Fitting a helical minibinder to a Chloroflexota histidine kinase

How do we cover a surface on which greasy and polar groups sit side by side? Leucines, isoleucines and alanines favor burial, but the asparagines and charged residues among them give up water at a cost. That is the problem posed by our site, a patch of helices and loops on a response regulator receiver sensor signal transduction histidine kinase from Chloroflexota.

The target sequence, possibly a single domain of that protein, is: MRIVYVEDNLANVALIERICQMNDDQLATYNDAETALAGIHPGESDLILMDLHLGNRSMDGLQLTRLLRQKGIGEPIVAITAYDTMGFGDQYAAAGCDVYVRKPVSIRSMLNLINQYR

We start from this 90-residue minibinder: MSLEKKLLLILAKIVLKYRRKYGKSKKGKEILRKRLKKKADDFISEHFGSSSSGSSDSSLYDSLKNVFEDSLDEFEDYDDETIEFLVKRV

A model of the two together, with the target as the first chain:
Amino acid sequence: MRIVYVEDNLANVALIERICQMNDDQLATYNDAETALAGIHPGESDLILMDLHLGNRSMDGLQLTRLLRQKGIGEPIVAITAYDTMGFGDQYAAAGCDVYVRKPVSIRSMLNLINQYR
Amino acid sequence: MSLEKKLLLILAKIVLKYRRKYGKSKKGKEILRKRLKKKADDFISEHFGSSSSGSSDSSLYDSLKNVFEDSLDEFEDYDDETIEFLVKRV
């Protein structure tokens, strides 16, 4: 499966890298929104994992998601967030996220999440 | 393997060892943070000795420091199984 992961924390990236290595998945990672926007193209992935908090950057993951959808990205986008999502649920769907998941995400939860899209 | 990933794995192994020894108590977390900081400082110092004349040495130093700071928060949230998975396979 071809997975895109937008995440700036190396520990979180390393975890997904190991999962993809174990399952022979292809992985592309981006550590900021600008490079992700430039590098993600329609039809080149099967699943996009989106960390909504990309540090102190000019563009957050919700805005990146909106721009990707405007660019014609139709692939599933799973938002991953540390925030309590009460009161933001409509913002995730309005931006174009298909699902959201609250951090922390254990290895078991991440495996289950990814396997849902196989 | 990059120096950033080497540092990450070294820190993860220390987290696992010290949580098994001291648990997740407040005192145990303080001992762990002190040990992680010392190890990160030693690792960074080892790679930036008197001849840190590389064109990107300031960028590499900042990158390694960021790995340490970012990893502290994430490792405290990860359970032991997740850390074991991270370090189990080379």
């Amino acid at each position: 499966m071809r997975i895109v992961y937008v995440e700036d924390n190396l520990a979180n990236v390393a975890l997904i890298e190991r999962i993809c290595q174990m399952n022979d998945d292809q992985l592309a990672t981006y550590n900021d929104a600008e490079t992700a926007l430039a590098g993600i193209h329609p039809g080149e992935s099967d699943l996009i994992l989106m960390d909504l908090h990309l540090g102190n950057r000019s563009m957050d993951g919700l805005q990146l998601t909106r721009l990707l959808r405007q660019k014609g990205i139709g692939e599933p986008i799973v938002a991953i967030t540390a925030y309590d999502t009460m009161g933001f649920g409509d913002q995730y769907a309005a931006a174009g996220c298909d699902v959201y998941v609250r951090k922390p995400v254990s290895i078991r939860s991440m495996l289950n999440l990814i396997n849902q899209y196989r | 393997m990059s120096l950033e990933k080497k540092l990450l794995l070294i820190l993860a192994k220390i987290v696992l060892k010290y949580r098994r020894k001291y648990g997740k108590s407040k005192k145990g977390k303080e001992i762990l943070r002190k040990r992680l900081k010392k190890k990160a400082d030693d690792f960074i110092s080892e790679h930036f000795g008197s001849s840190s004349s590389g064109s990107s040495d300031s960028s590499l130093y900042d990158s390694l420091k960021n790995v340490f700071e970012d990893s502290l928060d994430e490792f405290e949230d990860y359970d032991d199984e997740t850390i074991e998975f991270l370090v189990k396979r080379v």

All the structures and binding outcomes here come from computation, and none is measured. At each step we compare a variant with the incumbent, the best design so far. Edits always refer to the binder, which begins with its first, third and fourth helices against the target.

We first set the L86P variant against the starting design, and its predicted binding is inferior. Leu86, in the binder's fourth helix, rests on the target's Ala14; with proline, the binder cannot be placed reliably. Proline shortens the side chain and removes a backbone hydrogen bond donor, so both the contact and the helix may suffer.

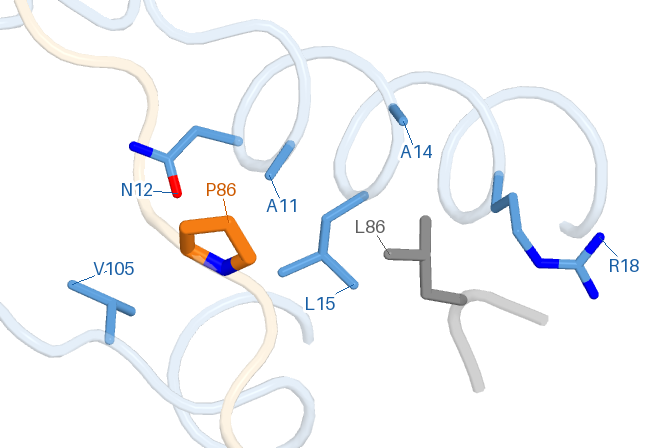
L86P is laid onto the earlier design's pose, with the old side chain gray, the new one orange, and target residues including Ala14, Leu15 and Arg18 blue. Each close-up shows one of several predicted models, with close polar atoms joined by dashes; the text goes by what most predictions agree on, which may be fewer bonds.

Next come E74D, E81V and L86A together, and predicted affinity is lower than the incumbent's. In the incumbent, Glu74 lies against the target's Asn9 and Asn12, while the binder's Glu81 touches target Ile107 and forms a salt bridge with Arg108. Valine cannot keep that bridge, and the other edits shorten contacting side chains. The variant has no dependable pose, and we cannot apportion the blame.

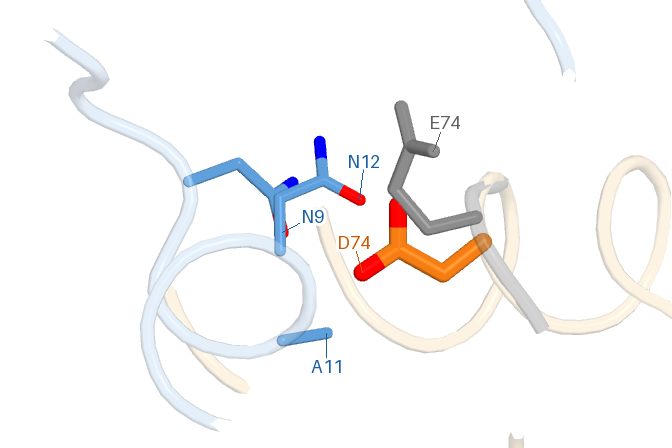
E74D is overlaid on the earlier pose beside target Asn9, Ala11 and Asn12.

In terms of predicted binding, Y78W is a large improvement over the incumbent. Tyr78, in the loop before the binder's fourth helix, hydrogen bonds to the target's Asn12. Tryptophan trades that bond for packing against target Ala11, Asn12 and Leu15, and the binder's Glu74 now reaches Ala11 too. The broader ring probably buries more nonpolar surface, which can outweigh a hydrogen bond that water could also supply. We carry Y78W forward.

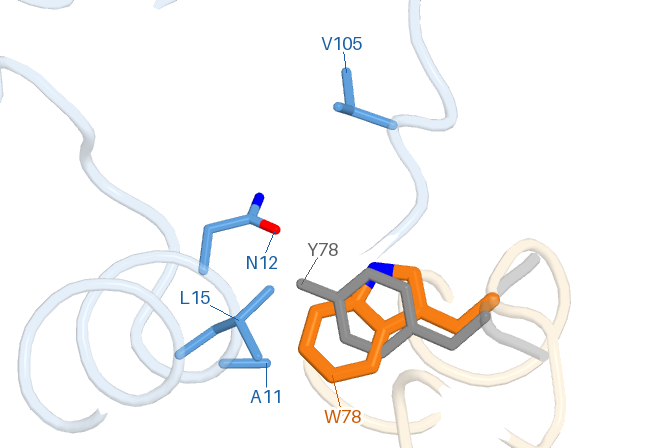
Y78W is shown with target Ala11, Asn12, Leu15 and Val105.

If we introduce S50G, W78M and K88P, we see far looser predicted binding. Ser50, in the binder's second helix, has no lasting target contact. Methionine replaces the ring we have just gained, and proline replaces a loop lysine whose backbone hydrogen bonds to target Arg18. No trustworthy pose emerges, and any of these edits could contribute.

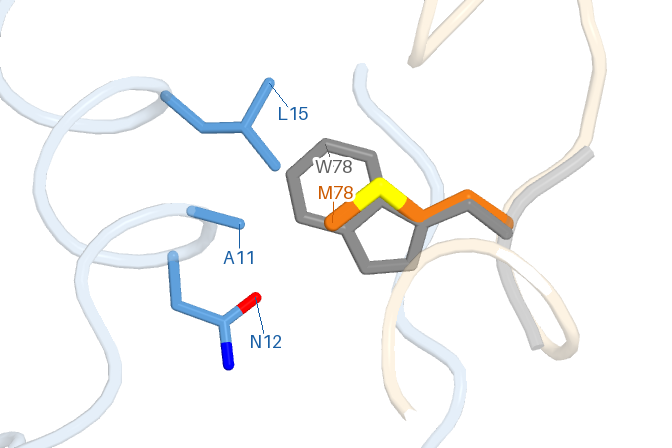
W78M is shown with target Ala11, Asn12 and Leu15.

The variant with L8Q, F85R and L86A is set against the incumbent, and its computed binding is far inferior. Leu8, in the binder's first helix, ordinarily covers target Leu10 and Ala11. Phe85, in the fourth, sits among target Leu15, Arg18, Ile19, Met22 and Ile107. Together the edits strip away nonpolar surface and bring a positive charge toward Arg18, plausible reasons why the variant finds no clear placement.

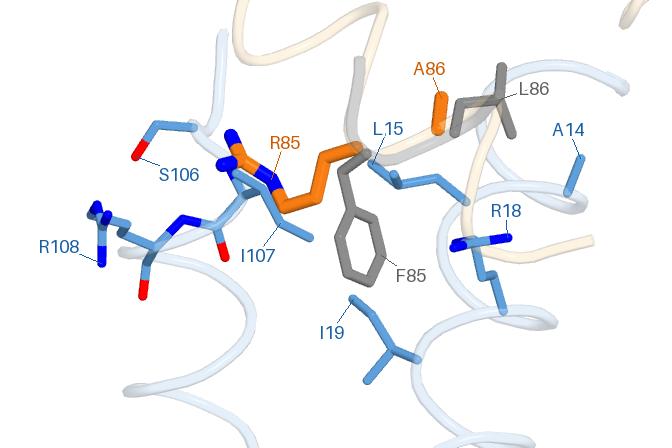
F85R and L86A are overlaid on the earlier pose near target Ala14, Leu15, Arg18, Ile19 and Ile107.

With S71A, modelled affinity is higher than the incumbent's. Neither residue at this position in the third helix holds a steady contact with the target. Next door, however, the binder's Asp70 recovers a hydrogen bond from its backbone to target Asn9, packs against that residue, and bonds to the backbone of target Leu10. Alanine favors helices more than serine does, so it may steady this stretch. S71A joins Y78W in the incumbent.

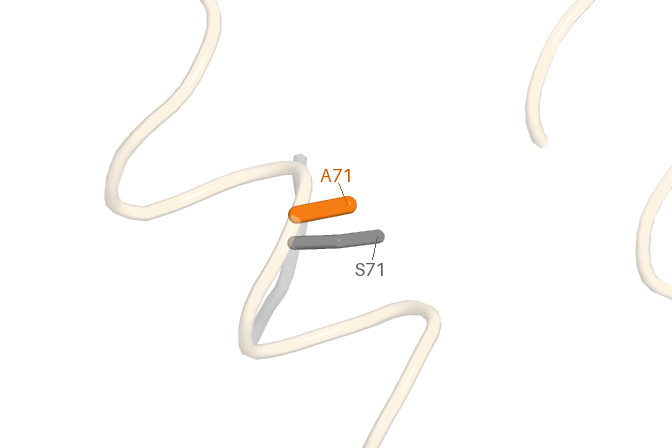
S71A is shown, with no target residue near enough to draw.

For predicted binding, L72G is a setback. Neither leucine nor glycine here in the third helix engages the target, yet the binder's Asp70 loses its backbone bond to target Asn9. Flexible glycine may loosen the helix that presents that bond.

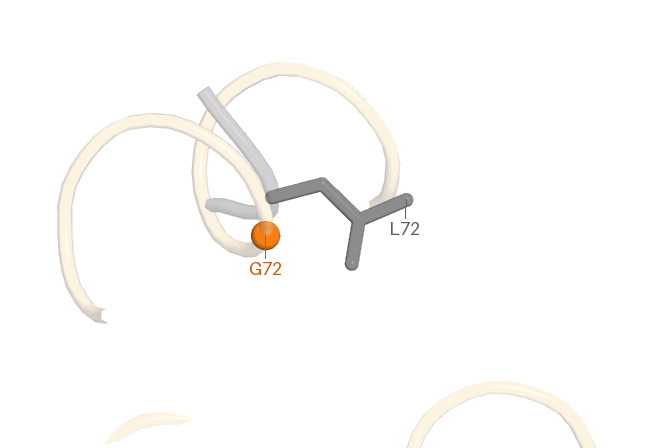
L72G is shown, with no target residue in drawing range.

If we introduce K13R, predicted binding holds steady. This swaps one positive side chain for another in the first helix, and neither keeps contact with the target. The incumbent stays.

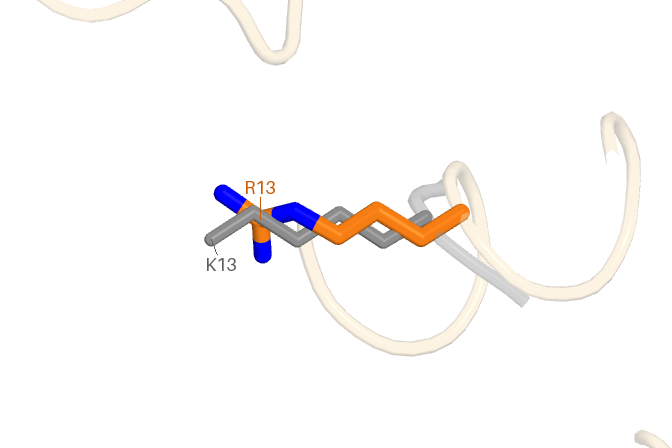
K13R appears without target residues, none being close enough.

We set D57A against the incumbent, and computed binding is about the same. The edit removes a negative charge from a binder loop, at a position that has no regular partner on the target before or after. We keep the aspartate.

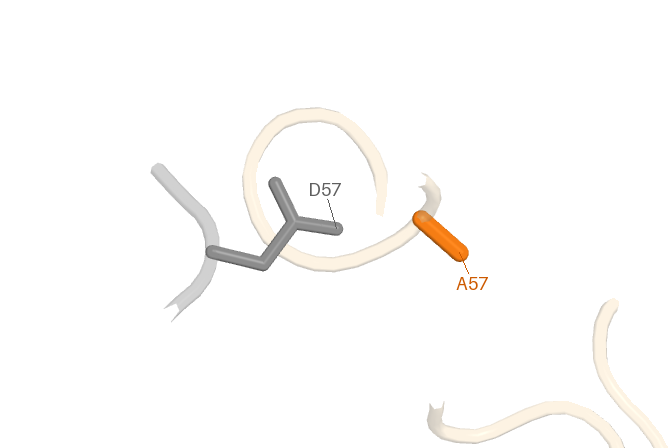
D57A is shown with the old binder laid onto the new pose and no target residue nearby.

The E74T variant's expected affinity is lower than the incumbent's. From the third helix, the binder's Glu74 lies along target Asn9, Ala11 and Asn12 and hydrogen bonds to Asn12. Threonine keeps the Ala11 contact and bonds to Asn9, but lets go of Asn12, while the binder's Asp70 loses its hold on target Asn9 and Leu10. A short, branched side chain seems unable to span this patch.

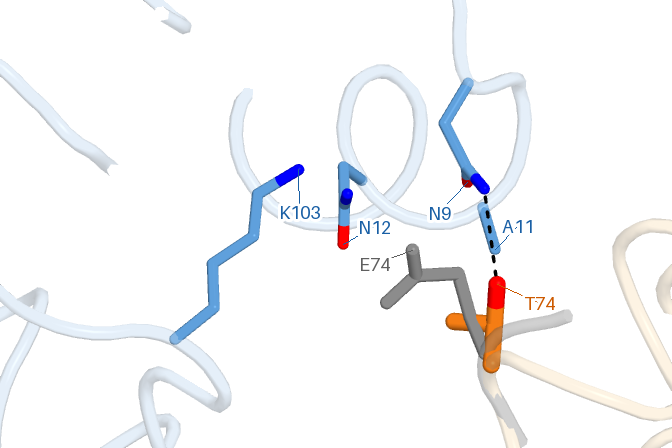
E74T is shown with target Asn9, Ala11, Asn12 and Lys103.

In terms of modelled binding, E74L is a loss relative to the incumbent. Leucine only grazes target Ala11 and cannot hydrogen bond to the asparagines. The binder also loses the bond from its Asp70 backbone to target Asn9, and its Phe75 leaves target Ala11. Nonpolar bulk is apparently no substitute for glutamate's polar tip.

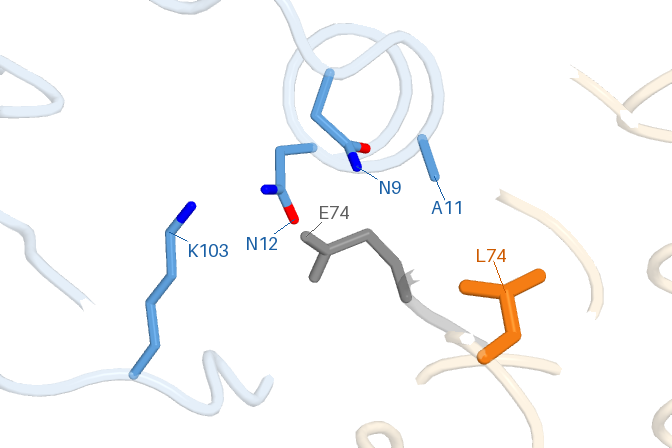
E74L appears beside target Asn9, Ala11, Asn12 and Lys103.

If we introduce L86N, we see much looser predicted binding. Asparagine is close to leucine in size, but would offer an amide to the methyl group of target Ala14, and no reliable pose results. It is also a poorer helix former. Taken with proline, this suggests that binder position 86 needs nonpolar packing from a sound helix.

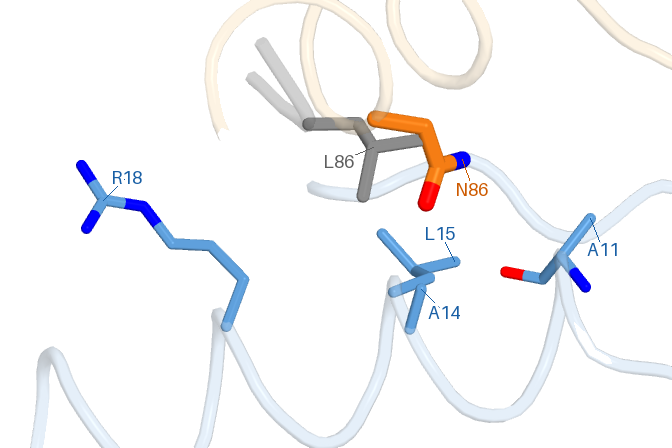
L86N is shown with target Ala11, Ala14, Leu15 and Arg18.

Set against the incumbent, F85E has inferior predicted binding. Glutamate keeps the backbone hydrogen bond to target Arg18, adds a salt bridge with it, and still touches Ile107. Gone is the ring's packing against the target's Leu15, Arg18, Ile19 and Met22. The new charge pair probably cannot repay the loss of so much hydrophobic burial.

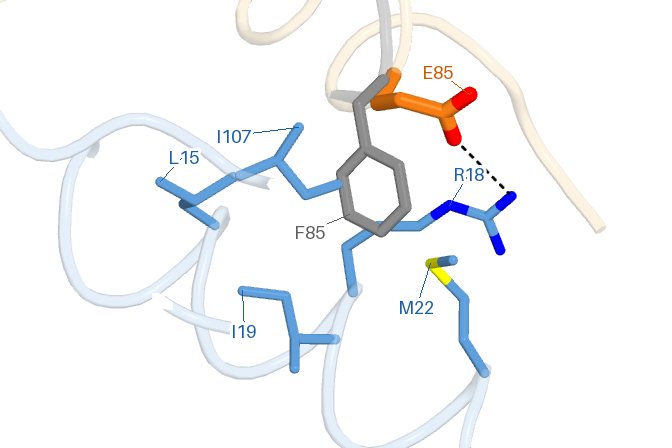
F85E is shown among target Leu15, Arg18, Ile19, Met22 and Ile107.

For E74D alone, computed affinity falls below the incumbent's. Aspartate hydrogen bonds to target Asn9 but gives up Ala11 and Asn12, and the binder's Asp70 again parts from target Asn9 and Leu10. The charge is unchanged and the chain is one methylene shorter, so reach appears to matter. Threonine, leucine and aspartate all miss the target's Asn12.

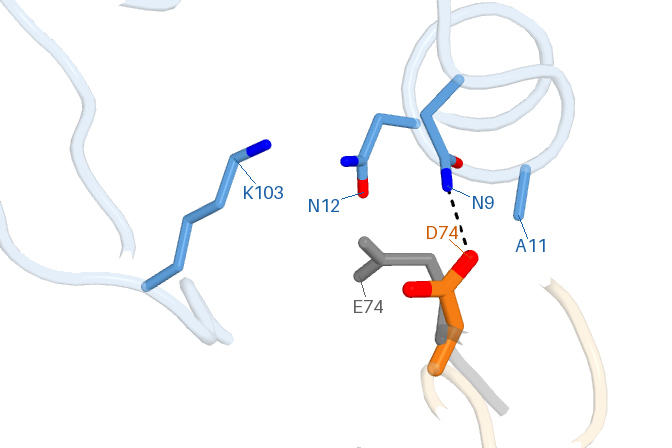
E74D is shown with target Asn9, Ala11, Asn12 and Lys103.

In predicted binding, the combination of L36Y, K39S and F75L is an improvement over the incumbent. Binder positions 36 and 39, in the second helix, make no persistent target contact before or after. In the third helix, Leu75 rests on target Ala11 as phenylalanine did. Around it the contacts shift: the binder's Val67 and Phe68 now meet target Leu10, its Asp70 stops packing against target Asn9 and bonding to Leu10, and its Glu74 leaves target Ala11. The helix may be settling into a better nonpolar fit, though we cannot credit any one edit. All three are carried forward.

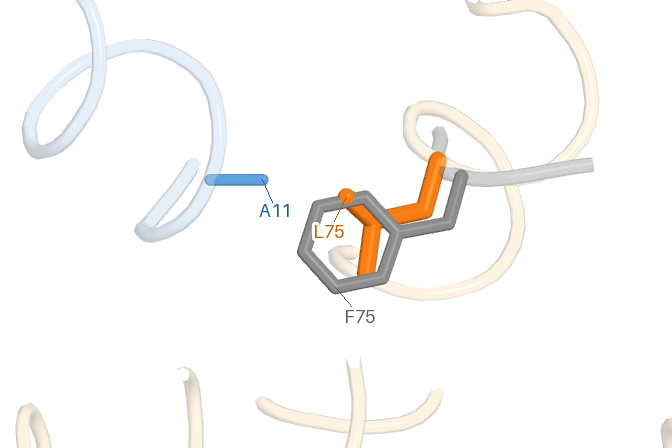
F75L is shown with target Ala11.

If we introduce S50G by itself, predicted binding loosens. Neither side chain at this second-helix position has a stable target contact, so the contacts do not explain the result. Glycine may weaken the binder's own fold.

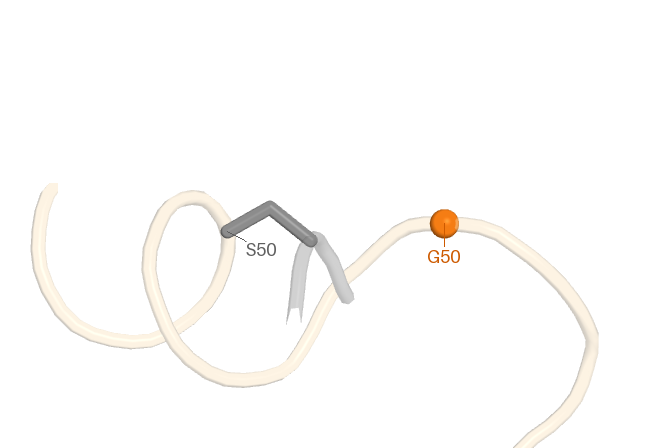
S50G is shown with the old binder laid onto the new pose and no target residue close enough to draw.

The W78Q variant is set against the incumbent, and its modelled binding is far inferior. The binder's Trp78 now covers target Ala11 and Leu15. Glutamine abandons both and hydrogen bonds to the backbone of target Val105. As with the original tyrosine, a hydrogen bond from this position seems worth much less than broad nonpolar cover.

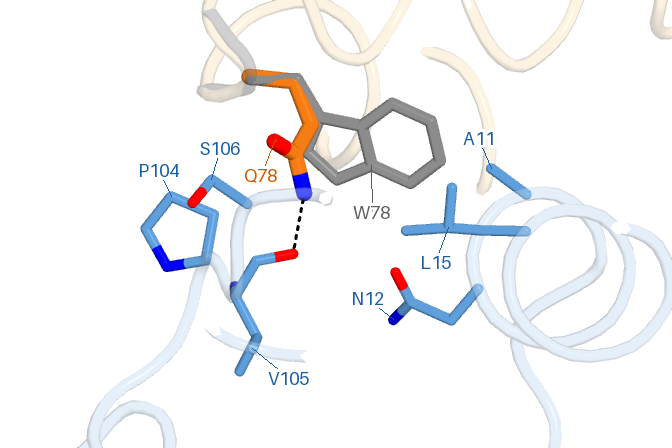
W78Q is shown with target residues including Ala11, Asn12, Leu15 and Val105.

With E4D, A71V and E74K, expected affinity is far lower than the incumbent's. Before the edits, Glu4 in the binder's first helix just brushes target Leu10, and its Ala71 skims target Asn9 and Ala11. The binder's Glu74 bonds to target Asn12 and by now also forms a salt bridge with Lys103. Lysine could turn that attraction into repulsion, and valine could crowd the interface, but with combined edits and an uncertain pose these remain inferences.

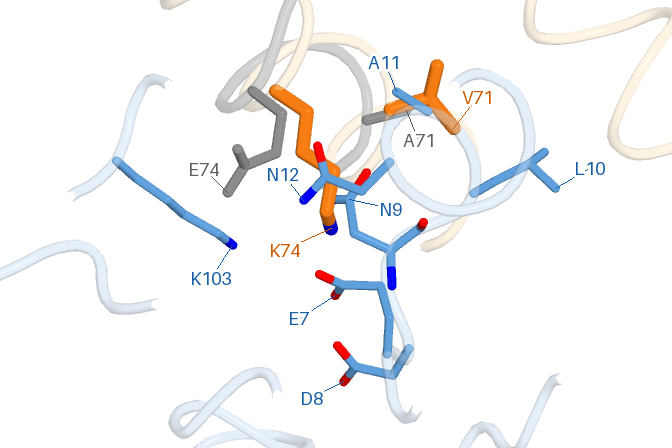
E74K and A71V are overlaid on the earlier pose near target Asn9, Leu10, Ala11, Asn12 and Lys103.

In terms of predicted binding, E4I, F68M and F85A together are a large setback. In the incumbent, Glu4 lightly touches target Leu10 and the binder's Phe68 lies against it, while its Phe85 fills the patch around target Leu15, Ile19, Met22 and Ile107. Alanine would leave that patch largely bare. This is a likely contributor, but the variant has no convincing pose and the edits are not separated.

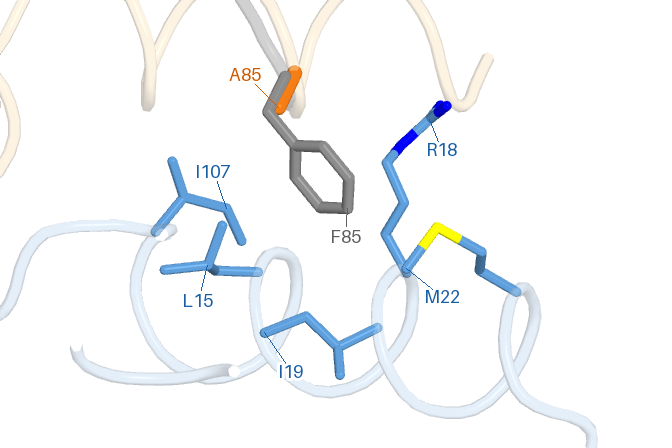
F85A is overlaid on the earlier pose among target Leu15, Arg18, Ile19, Met22 and Ile107.

The best design overall therefore carries L36Y, K39S, S71A, F75L and Y78W. It is predicted to bind far better than the start, and its interface is modelled with confidence.

Its sequence is: MSLEKKLLLILAKIVLKYRRKYGKSKKGKEILRKRYKKSADDFISEHFGSSSSGSSDSSLYDSLKNVFEDALDELEDWDDETIEFLVKRV

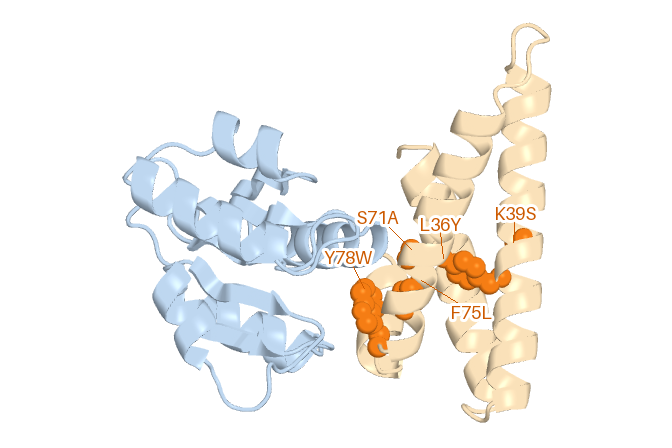
The whole final complex has the target in pale blue, the binder in pale orange, and side chains that differ from the start as orange spheres.

So what does this target want? The predictions favor large hydrophobic side chains around its Ala11, Ala14 and Leu15: tryptophan at binder position 78, leucine at 86, and phenylalanine at 85, which also reaches target Ile19, Met22 and Ile107. At binder position 74 they favor glutamate, with the length and charge to engage target Asn12 and Lys103. Alanine is preferred over serine at binder position 71, perhaps for supporting the third helix.

Other modelled contacts are not tested one at a time. The binder's Leu8, Val67, Phe68 and Leu75 give nonpolar cover to target Leu10 and Ala11, its Thr82 bonds to the backbone of target Ile107, and its Lys5 and Glu81 pair with target Glu17 and Arg108, respectively.

The predictions argue against trading the hydrophobic anchors for polar residues, even when a new hydrogen bond or salt bridge appears. They also disfavor shortening the binder's Glu74 or making it nonpolar, placing proline at 86, and putting glycine at helical positions 50 and 72, even though neither holds the target directly.